# Substitutions in an antibody Fv against a Lachnospiraceae Hpt domain-containing protein

Target, the Hpt domain-containing protein: MDFLEAMQKIVPDVNRTLCRFSGNQKLWERFVKKFGDDPSYSDLGKAVEENDEEGIERMAHTLKGVAANMGFDPLSEACAKLVSAVRSKKTEEYAEDWTVIQEQHGKIMDVIKDL

Starting Fv, with heavy and light chains each numbered sequentially: VH: QVQLPESGPRLVKPSETLSLTCSVSGESISKGLKWWTWIRQHPGKGLEWIGNIFLKSTTNYSPSLKTRLTISIDTSKNQFYLRLNSATAADTAVYYCARVGYGRDRESGHTILKAVWGQGTTVTVSS VL: DIVMTQSPLSLPVTPGEPASISCRSSQSLVYSDVVNLLDWYLQKPGQSPQLLIYLASNRASGVPDRFSGSGSGTYFTLKISRVEAEDVGVYYCMQRRSSSRTFGQGTKVEIK

A model of the two together, with the target as the first chain:
Amino acid sequence: MDFLEAMQKIVPDVNRTLCRFSGNQKLWERFVKKFGDDPSYSDLGKAVEENDEEGIERMAHTLKGVAANMGFDPLSEACAKLVSAVRSKKTEEYAEDWTVIQEQHGKIMDVIKDL
Amino acid sequence: QVQLPESGPRLVKPSETLSLTCSVSGESISKGLKWWTWIRQHPGKGLEWIGNIFLKSTTNYSPSLKTRLTISIDTSKNQFYLRLNSATAADTAVYYCARVGYGRDRESGHTILKAVWGQGTTVTVSS
Amino acid sequence: DIVMTQSPLSLPVTPGEPASISCRSSQSLVYSDVVNLLDWYLQKPGQSPQLLIYLASNRASGVPDRFSGSGSGTYFTLKISRVEAEDVGVYYCMQRRSSSRTFGQGTKVEIK
């Protein structure tokens, strides 16, 4: 599967993201493949499992940034919602936001495993 | 399977504290995003939400009971508790504990809401 | 508190008939523009309540497809396409939009 064809499935604005990498598609591809090994998602999952509210905020914020850099805007936006919910103590929203994060991360992982 | 038996005195005298324990088996009370919840049902009436505890420490209480109500958790015993101070006859009800939270459905693999209720315990507040 | 109002409060049915129960909230239950934090429970005679529908329209595990939920914002409906004898009991809507949850009054479904 062509890299840009794969990114069209999971990156809403391929051109803007490519510009972020100075037009260097091979550089972007290298970071996307490394995203599969990024610990932010698993660390967020651990914080959720341990009921660590501070950890949830920190790891969601980290994953937000990593996802945004890769052009994974739906995942980054879902993480931002969870960060906001934690900061405002809206505990009823944590579960909904975490569910969206899991779904978006799964879609990304399914695509990048084919690369 | 997850089970949530309620326990505590069935008879409480007016002005005393109504205290109940929910013992959780089949899953850890300290894992995941779960609302550990108390609900009651007065004789012949509908369900009344009392409160919950979330992430070990965040409590939410019904405004009508808030001044008398404490919900707490002991993760080492896998239990959570209801304390309702200054009981009156109006507190006579069936008390349920419940666990509400998201998890994976084994058949579909999708995330679903799971709600498990205890069997309920009747508490009578009377002289 | 968000007030939840159910209608009807009593619903006698003949087996095989459809049934419809409505639930109205005093405030919008929408989160994130698409999700409605509204669940439906059934309490069968002599039993603890059980979850039927979550997020307005999703069937809980093991719930038959004759049960469906719909609605958004402040108005929600639970439908049973063909009532069976095992469906008798009291149906409650409950909102999770507020940290202080509230139930509707309940709708008693019973065989005529």

All structures here are computed, so read every binding effect as a prediction rather than a measurement.

## Round 1: heavy Lys56→Arg, light Arg101→Glu

Taken together, heavy Lys56→Arg and light Arg101→Glu appear to strongly disfavor predicted binding. Heavy Lys56 only grazes target Asn51, and light Arg101 has no stable contact. The variant cannot be placed reliably, and the old contacts do not explain why.

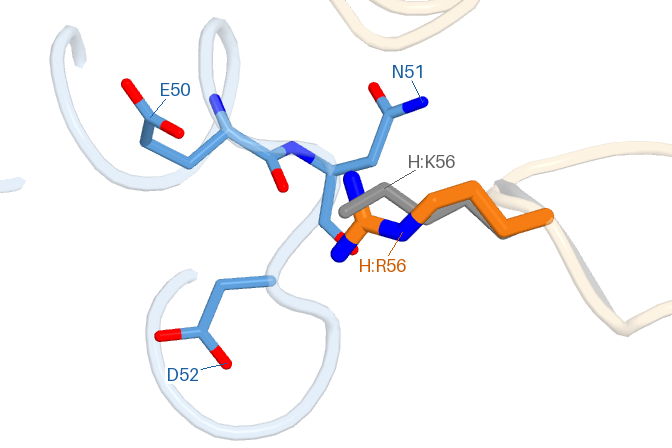
Heavy Lys56→Arg overlaid on the earlier pose, with the old side chain gray, the new one orange, and target Glu50, Asn51 and Asp52 blue. Throughout, dashed lines are the polar contacts of just the one model drawn; the description keeps to bonds found in a majority of the models.

## Round 2: heavy Leu33→Val, heavy Phe54→Arg

The predicted affinity with heavy Leu33→Val and Phe54→Arg trails the baseline's by far. Heavy Leu33 rests against target Val48, Tyr94 and Ala95, and heavy Phe54 against target Thr91. No reliable pose emerges. Valine may be too short for that hydrophobic patch, or arginine too polar for its site.

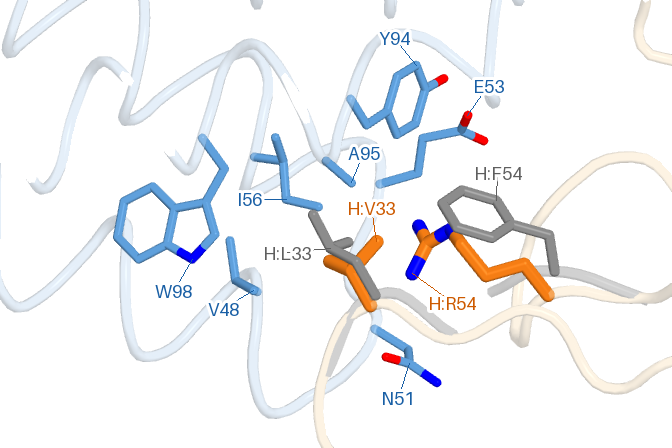
Heavy Leu33→Val and Phe54→Arg overlaid on the earlier pose, near target Val48, Tyr94 and Ala95.

## Round 3: heavy Phe54→Ile, heavy His110→Arg

For heavy Phe54→Ile with His110→Arg, the model expects binding to rise sharply, and this becomes the baseline. Isoleucine keeps the contact with target Thr91, while neither residue at heavy 110 engages steadily. Among other gains, heavy Asn60 hydrogen-bonds to target Thr91 and light Tyr31 to target Glu93. A smaller side chain may seat better, or added positive charge may suit this acidic surface.

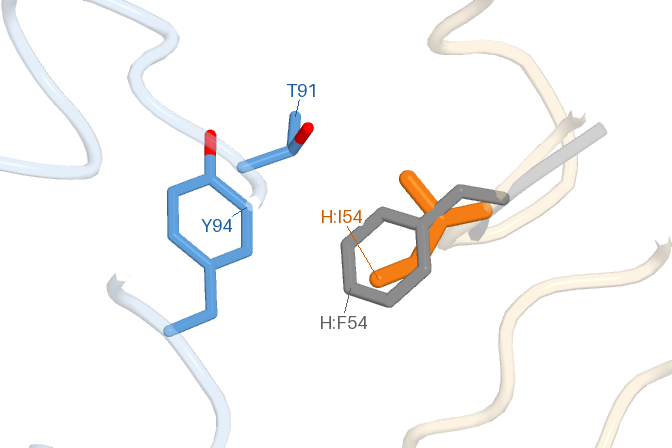
Heavy Phe54→Ile beside target Thr91 and Tyr94.

## Round 4: heavy Lys34→Tyr, light Ser32→Arg

With heavy Lys34→Tyr and light Ser32→Arg, the complex is predicted to form less readily. Heavy 34 has no lasting contact either way. Light Ser32 hydrogen-bonds to target Lys81, whereas arginine forms salt bridges with target Glu93 and Asp97 but brings positive charge close to that lysine. The pose shifts and heavy Leu33 loses some packing, costs that may outweigh the new bridges.

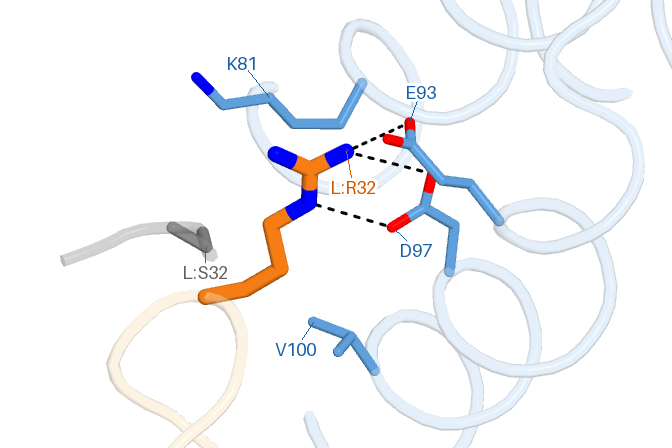
Light Ser32→Arg among target Lys81, Glu93, Asp97 and Val100.

## Round 5: heavy Lys56→Arg, light Ser98→Asp

The heavy Lys56→Arg, light Ser98→Asp mutant is expected to bind far less avidly than the baseline. Heavy Lys56 now hydrogen-bonds to the backbone of target Glu50, but arginine merely brushes target Asn51. Light 98 loses its faint contact with target Glu92, perhaps through repulsion. The pose shifts, and heavy Gly32 loses its backbone hydrogen bonds.

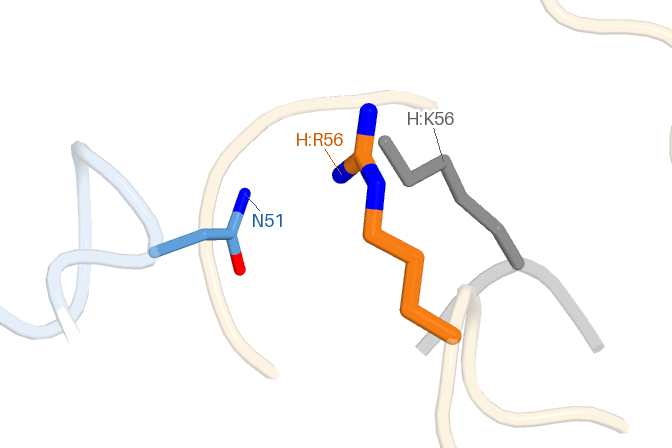
Heavy Lys56→Arg near target Asn51, with the old binder overlaid on the new pose.

## Round 6: heavy Leu55→Asp, light Tyr31→Gln

As a pair, heavy Leu55→Asp and light Tyr31→Gln strongly disfavor modeled binding. The leucine lies against target Asn51, Glu53, Ile56 and Tyr94, and the tyrosine hydrogen-bonds to target Glu93 and Asp97. The variant's pose is uncertain, but aspartate plausibly sacrifices hydrophobic packing while adding an acid beside a glutamate.

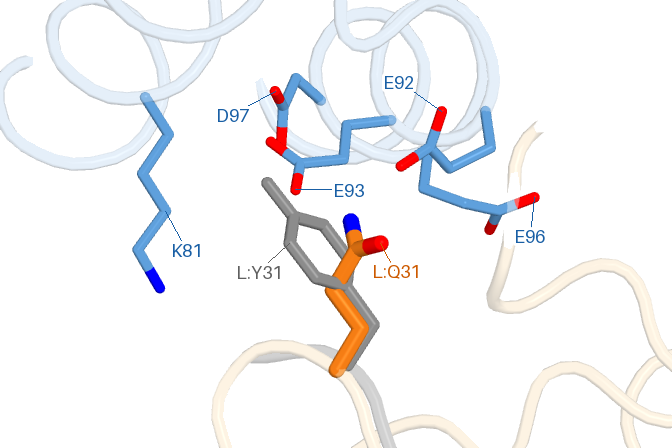
Light Tyr31→Gln overlaid on the earlier pose, near target Glu93, Glu96 and Asp97.

## Round 7: heavy Trp35→His, heavy Tyr102→Ile

The computed affinity with heavy Trp35→His and Tyr102→Ile trails the baseline's. Histidine still touches target Ala95. Heavy 102, however, gives up target Ala95 and a hydrogen bond to target Glu96, meeting target Gln102 and Glu103 in a different pose. The tyrosine may help set the binder's orientation.

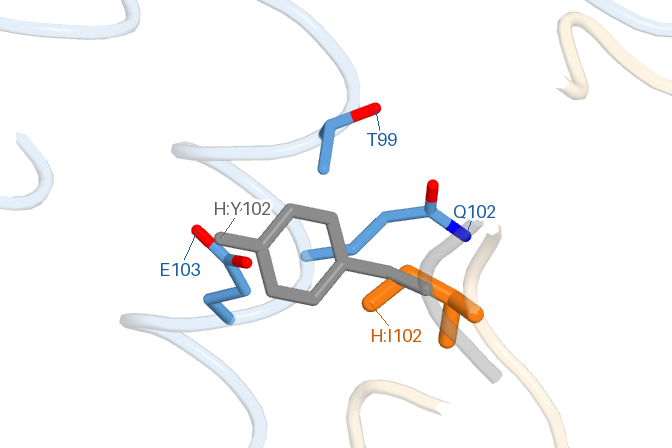
Heavy Tyr102→Ile near target Thr99, Gln102 and Glu103, with the old binder overlaid on the new pose.

## Round 8: heavy Ile54→Leu, heavy Thr111→Pro

For heavy Ile54→Leu with Thr111→Pro, the model expects binding to rise, and both are carried forward. Leucine retains target Thr91. Where threonine has no steady partner, proline nestles against target Thr99, Gln102 and Glu103, and heavy Arg110 gains a salt bridge to that glutamate. Proline restricts the backbone and may steady CDR-H3, offsetting hydrogen bonds lost at heavy Lys56 and Asn60.

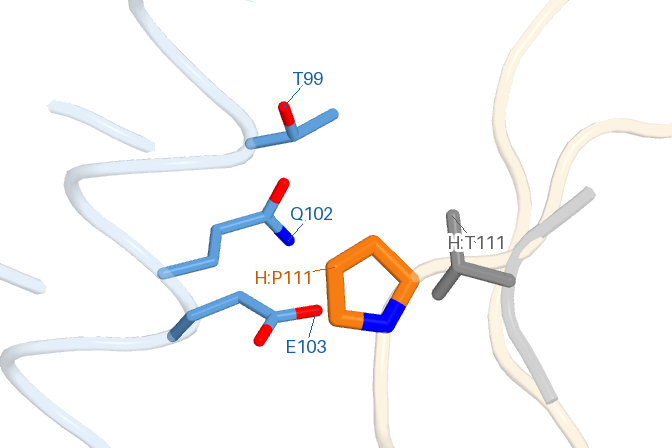
Heavy Thr111→Pro beside target Thr99, Gln102 and Glu103.

## Round 9: heavy Trp35→Tyr, light Asn58→Tyr

With heavy Trp35→Tyr and light Asn58→Tyr, the complex is predicted to form more readily, and both join the baseline. Heavy Tyr35 keeps the packing against target Ala95, and its hydrogen bond to target Glu92 now goes to the backbone. Light 58, previously unengaged, contacts and hydrogen-bonds to target Glu103, probably thanks to tyrosine's longer reach. The CDR-H3 backbone also gains bonds to target Tyr41 and Gln102.

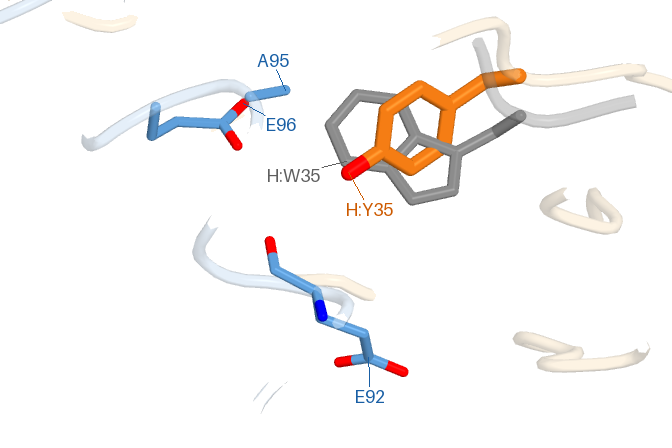
Heavy Trp35→Tyr beside target Glu92, Ala95 and Glu96.

## Round 10: heavy Thr58→Glu, light Tyr31→Pro

The heavy Thr58→Glu, light Tyr31→Pro mutant is expected to bind less avidly than the baseline. Threonine only skims target Thr91, while glutamate pairs with target Lys89 but nears the like-charged target Glu53. Proline forfeits tyrosine's hydrogen bonds to target Lys81 and Asp97 and its packing against target Glu96 and Val100, a likely cost.

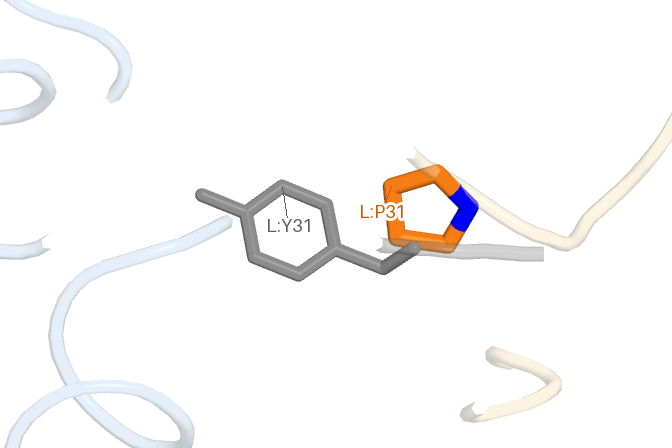
Light Tyr31→Pro, with the old binder overlaid on the new pose and no target residue near enough to draw.

## Round 11: heavy Leu54→Phe, light Tyr31→Arg

Together, heavy Leu54→Phe and light Tyr31→Arg strongly disfavor predicted binding. Phenylalanine adds contact with target Tyr94, and arginine trades tyrosine's contacts for salt bridges to target Glu93 and Asp97. Yet the pose shifts, and heavy Tyr35 leaves target Glu92 and Ala95. Local gains seem to come at the expense of overall fit.

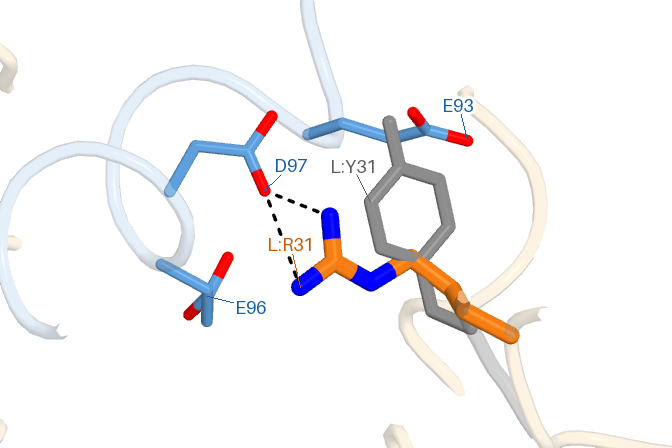
Light Tyr31→Arg near target Glu93, Glu96 and Asp97, with the old binder overlaid on the new pose.

## Round 12: heavy Arg110→His, heavy Pro111→Thr

The modeled affinity with heavy Arg110→His and Pro111→Thr trails the baseline's. Arginine's salt bridges to target Glu103 and Asp110 become hydrogen bonds, and its contact with target Lys107 disappears. Threonine adds hydrogen bonds to target Gln102 and Glu103, apparently without compensating. Because both substitutions restore starting residues, this supports arginine and proline as a pair, without separating them.

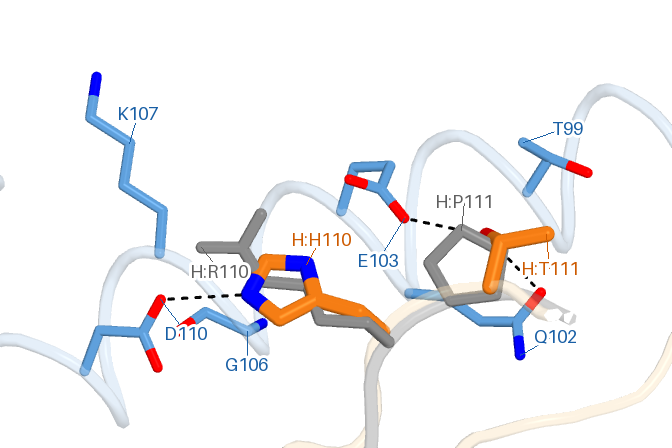
Heavy Arg110→His and Pro111→Thr near target Gln102, Glu103, Lys107 and Asp110.

## Round 13: heavy Tyr35→His, heavy Tyr102→Phe

For heavy Tyr35→His with Tyr102→Phe, the model expects binding to fall steeply. Histidine loses the bond to target Glu92 and scarcely reaches target Ala95. Phenylalanine, lacking a hydroxyl, loses the bond to target Glu96 and lies against target Thr99 instead. Either tyrosine, or both, may anchor this region.

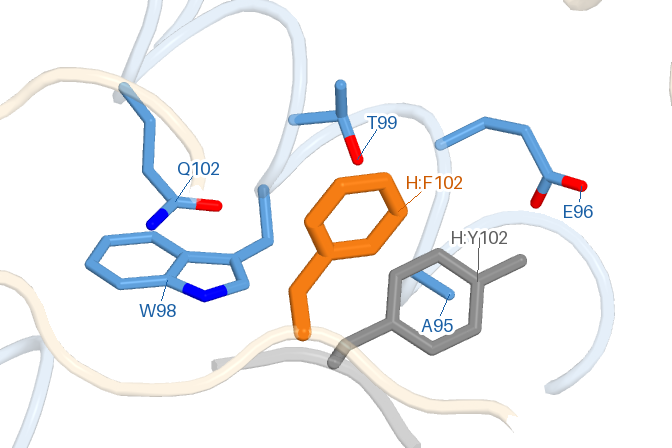
Heavy Tyr102→Phe near target Ala95, Glu96 and Thr99.

## Round 14: heavy Gly32→Ser, light Ser99→Gly

With heavy Gly32→Ser and light Ser99→Gly, the complex is predicted to form less readily. Heavy Gly32 makes a backbone-to-backbone hydrogen bond with target Glu49. Serine loses it, perhaps because the loop needs glycine's conformational freedom. Light 99 gives up only a marginal contact with target Glu92.

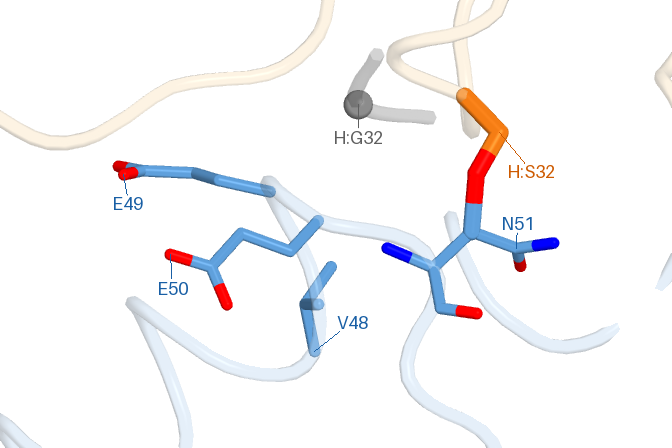
Heavy Gly32→Ser beside target Val48, Glu49, Glu50 and Asn51.

## The final design and the target's preferences

The round 9 design is best overall, with far better predicted binding than the start and a confidently modeled interface. It carries heavy Trp35→Tyr, Phe54→Leu, His110→Arg and Thr111→Pro, plus light Asn58→Tyr.

Final Fv: VH: QVQLPESGPRLVKPSETLSLTCSVSGESISKGLKYWTWIRQHPGKGLEWIGNILLKSTTNYSPSLKTRLTISIDTSKNQFYLRLNSATAADTAVYYCARVGYGRDRESGRPILKAVWGQGTTVTVSS VL: DIVMTQSPLSLPVTPGEPASISCRSSQSLVYSDVVNLLDWYLQKPGQSPQLLIYLASYRASGVPDRFSGSGSGTYFTLKISRVEAEDVGVYYCMQRRSSSRTFGQGTKVEIK

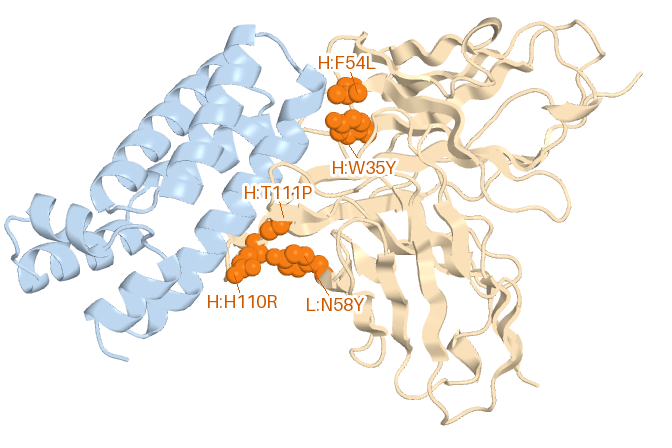
The final complex, with the target pale blue, the binder pale orange and side chains that differ from the start as orange spheres.

On this mostly helical, acidic surface, the predictions favor tyrosines that both pack and hydrogen-bond: heavy 35 and 102 around target Ala95, light 31 by target Asp97, and light 58 at target Glu103. They also favor leucines at heavy 33, 54 and 55 for packing, glycine at heavy 32, and proline at heavy 111. Positive charge fits at heavy Lys56, heavy Arg110 and light Arg96, each paired with target acid.

Because substitutions come in pairs, individual preferences remain inferences. The predictions disfavor designs that strip those tyrosines, shorten heavy Leu33, put arginine at heavy 54 or 56, or set acids beside the target's own. Even new salt bridges, as from arginine at light 31 or 32, bring no predicted benefit when established contacts are lost.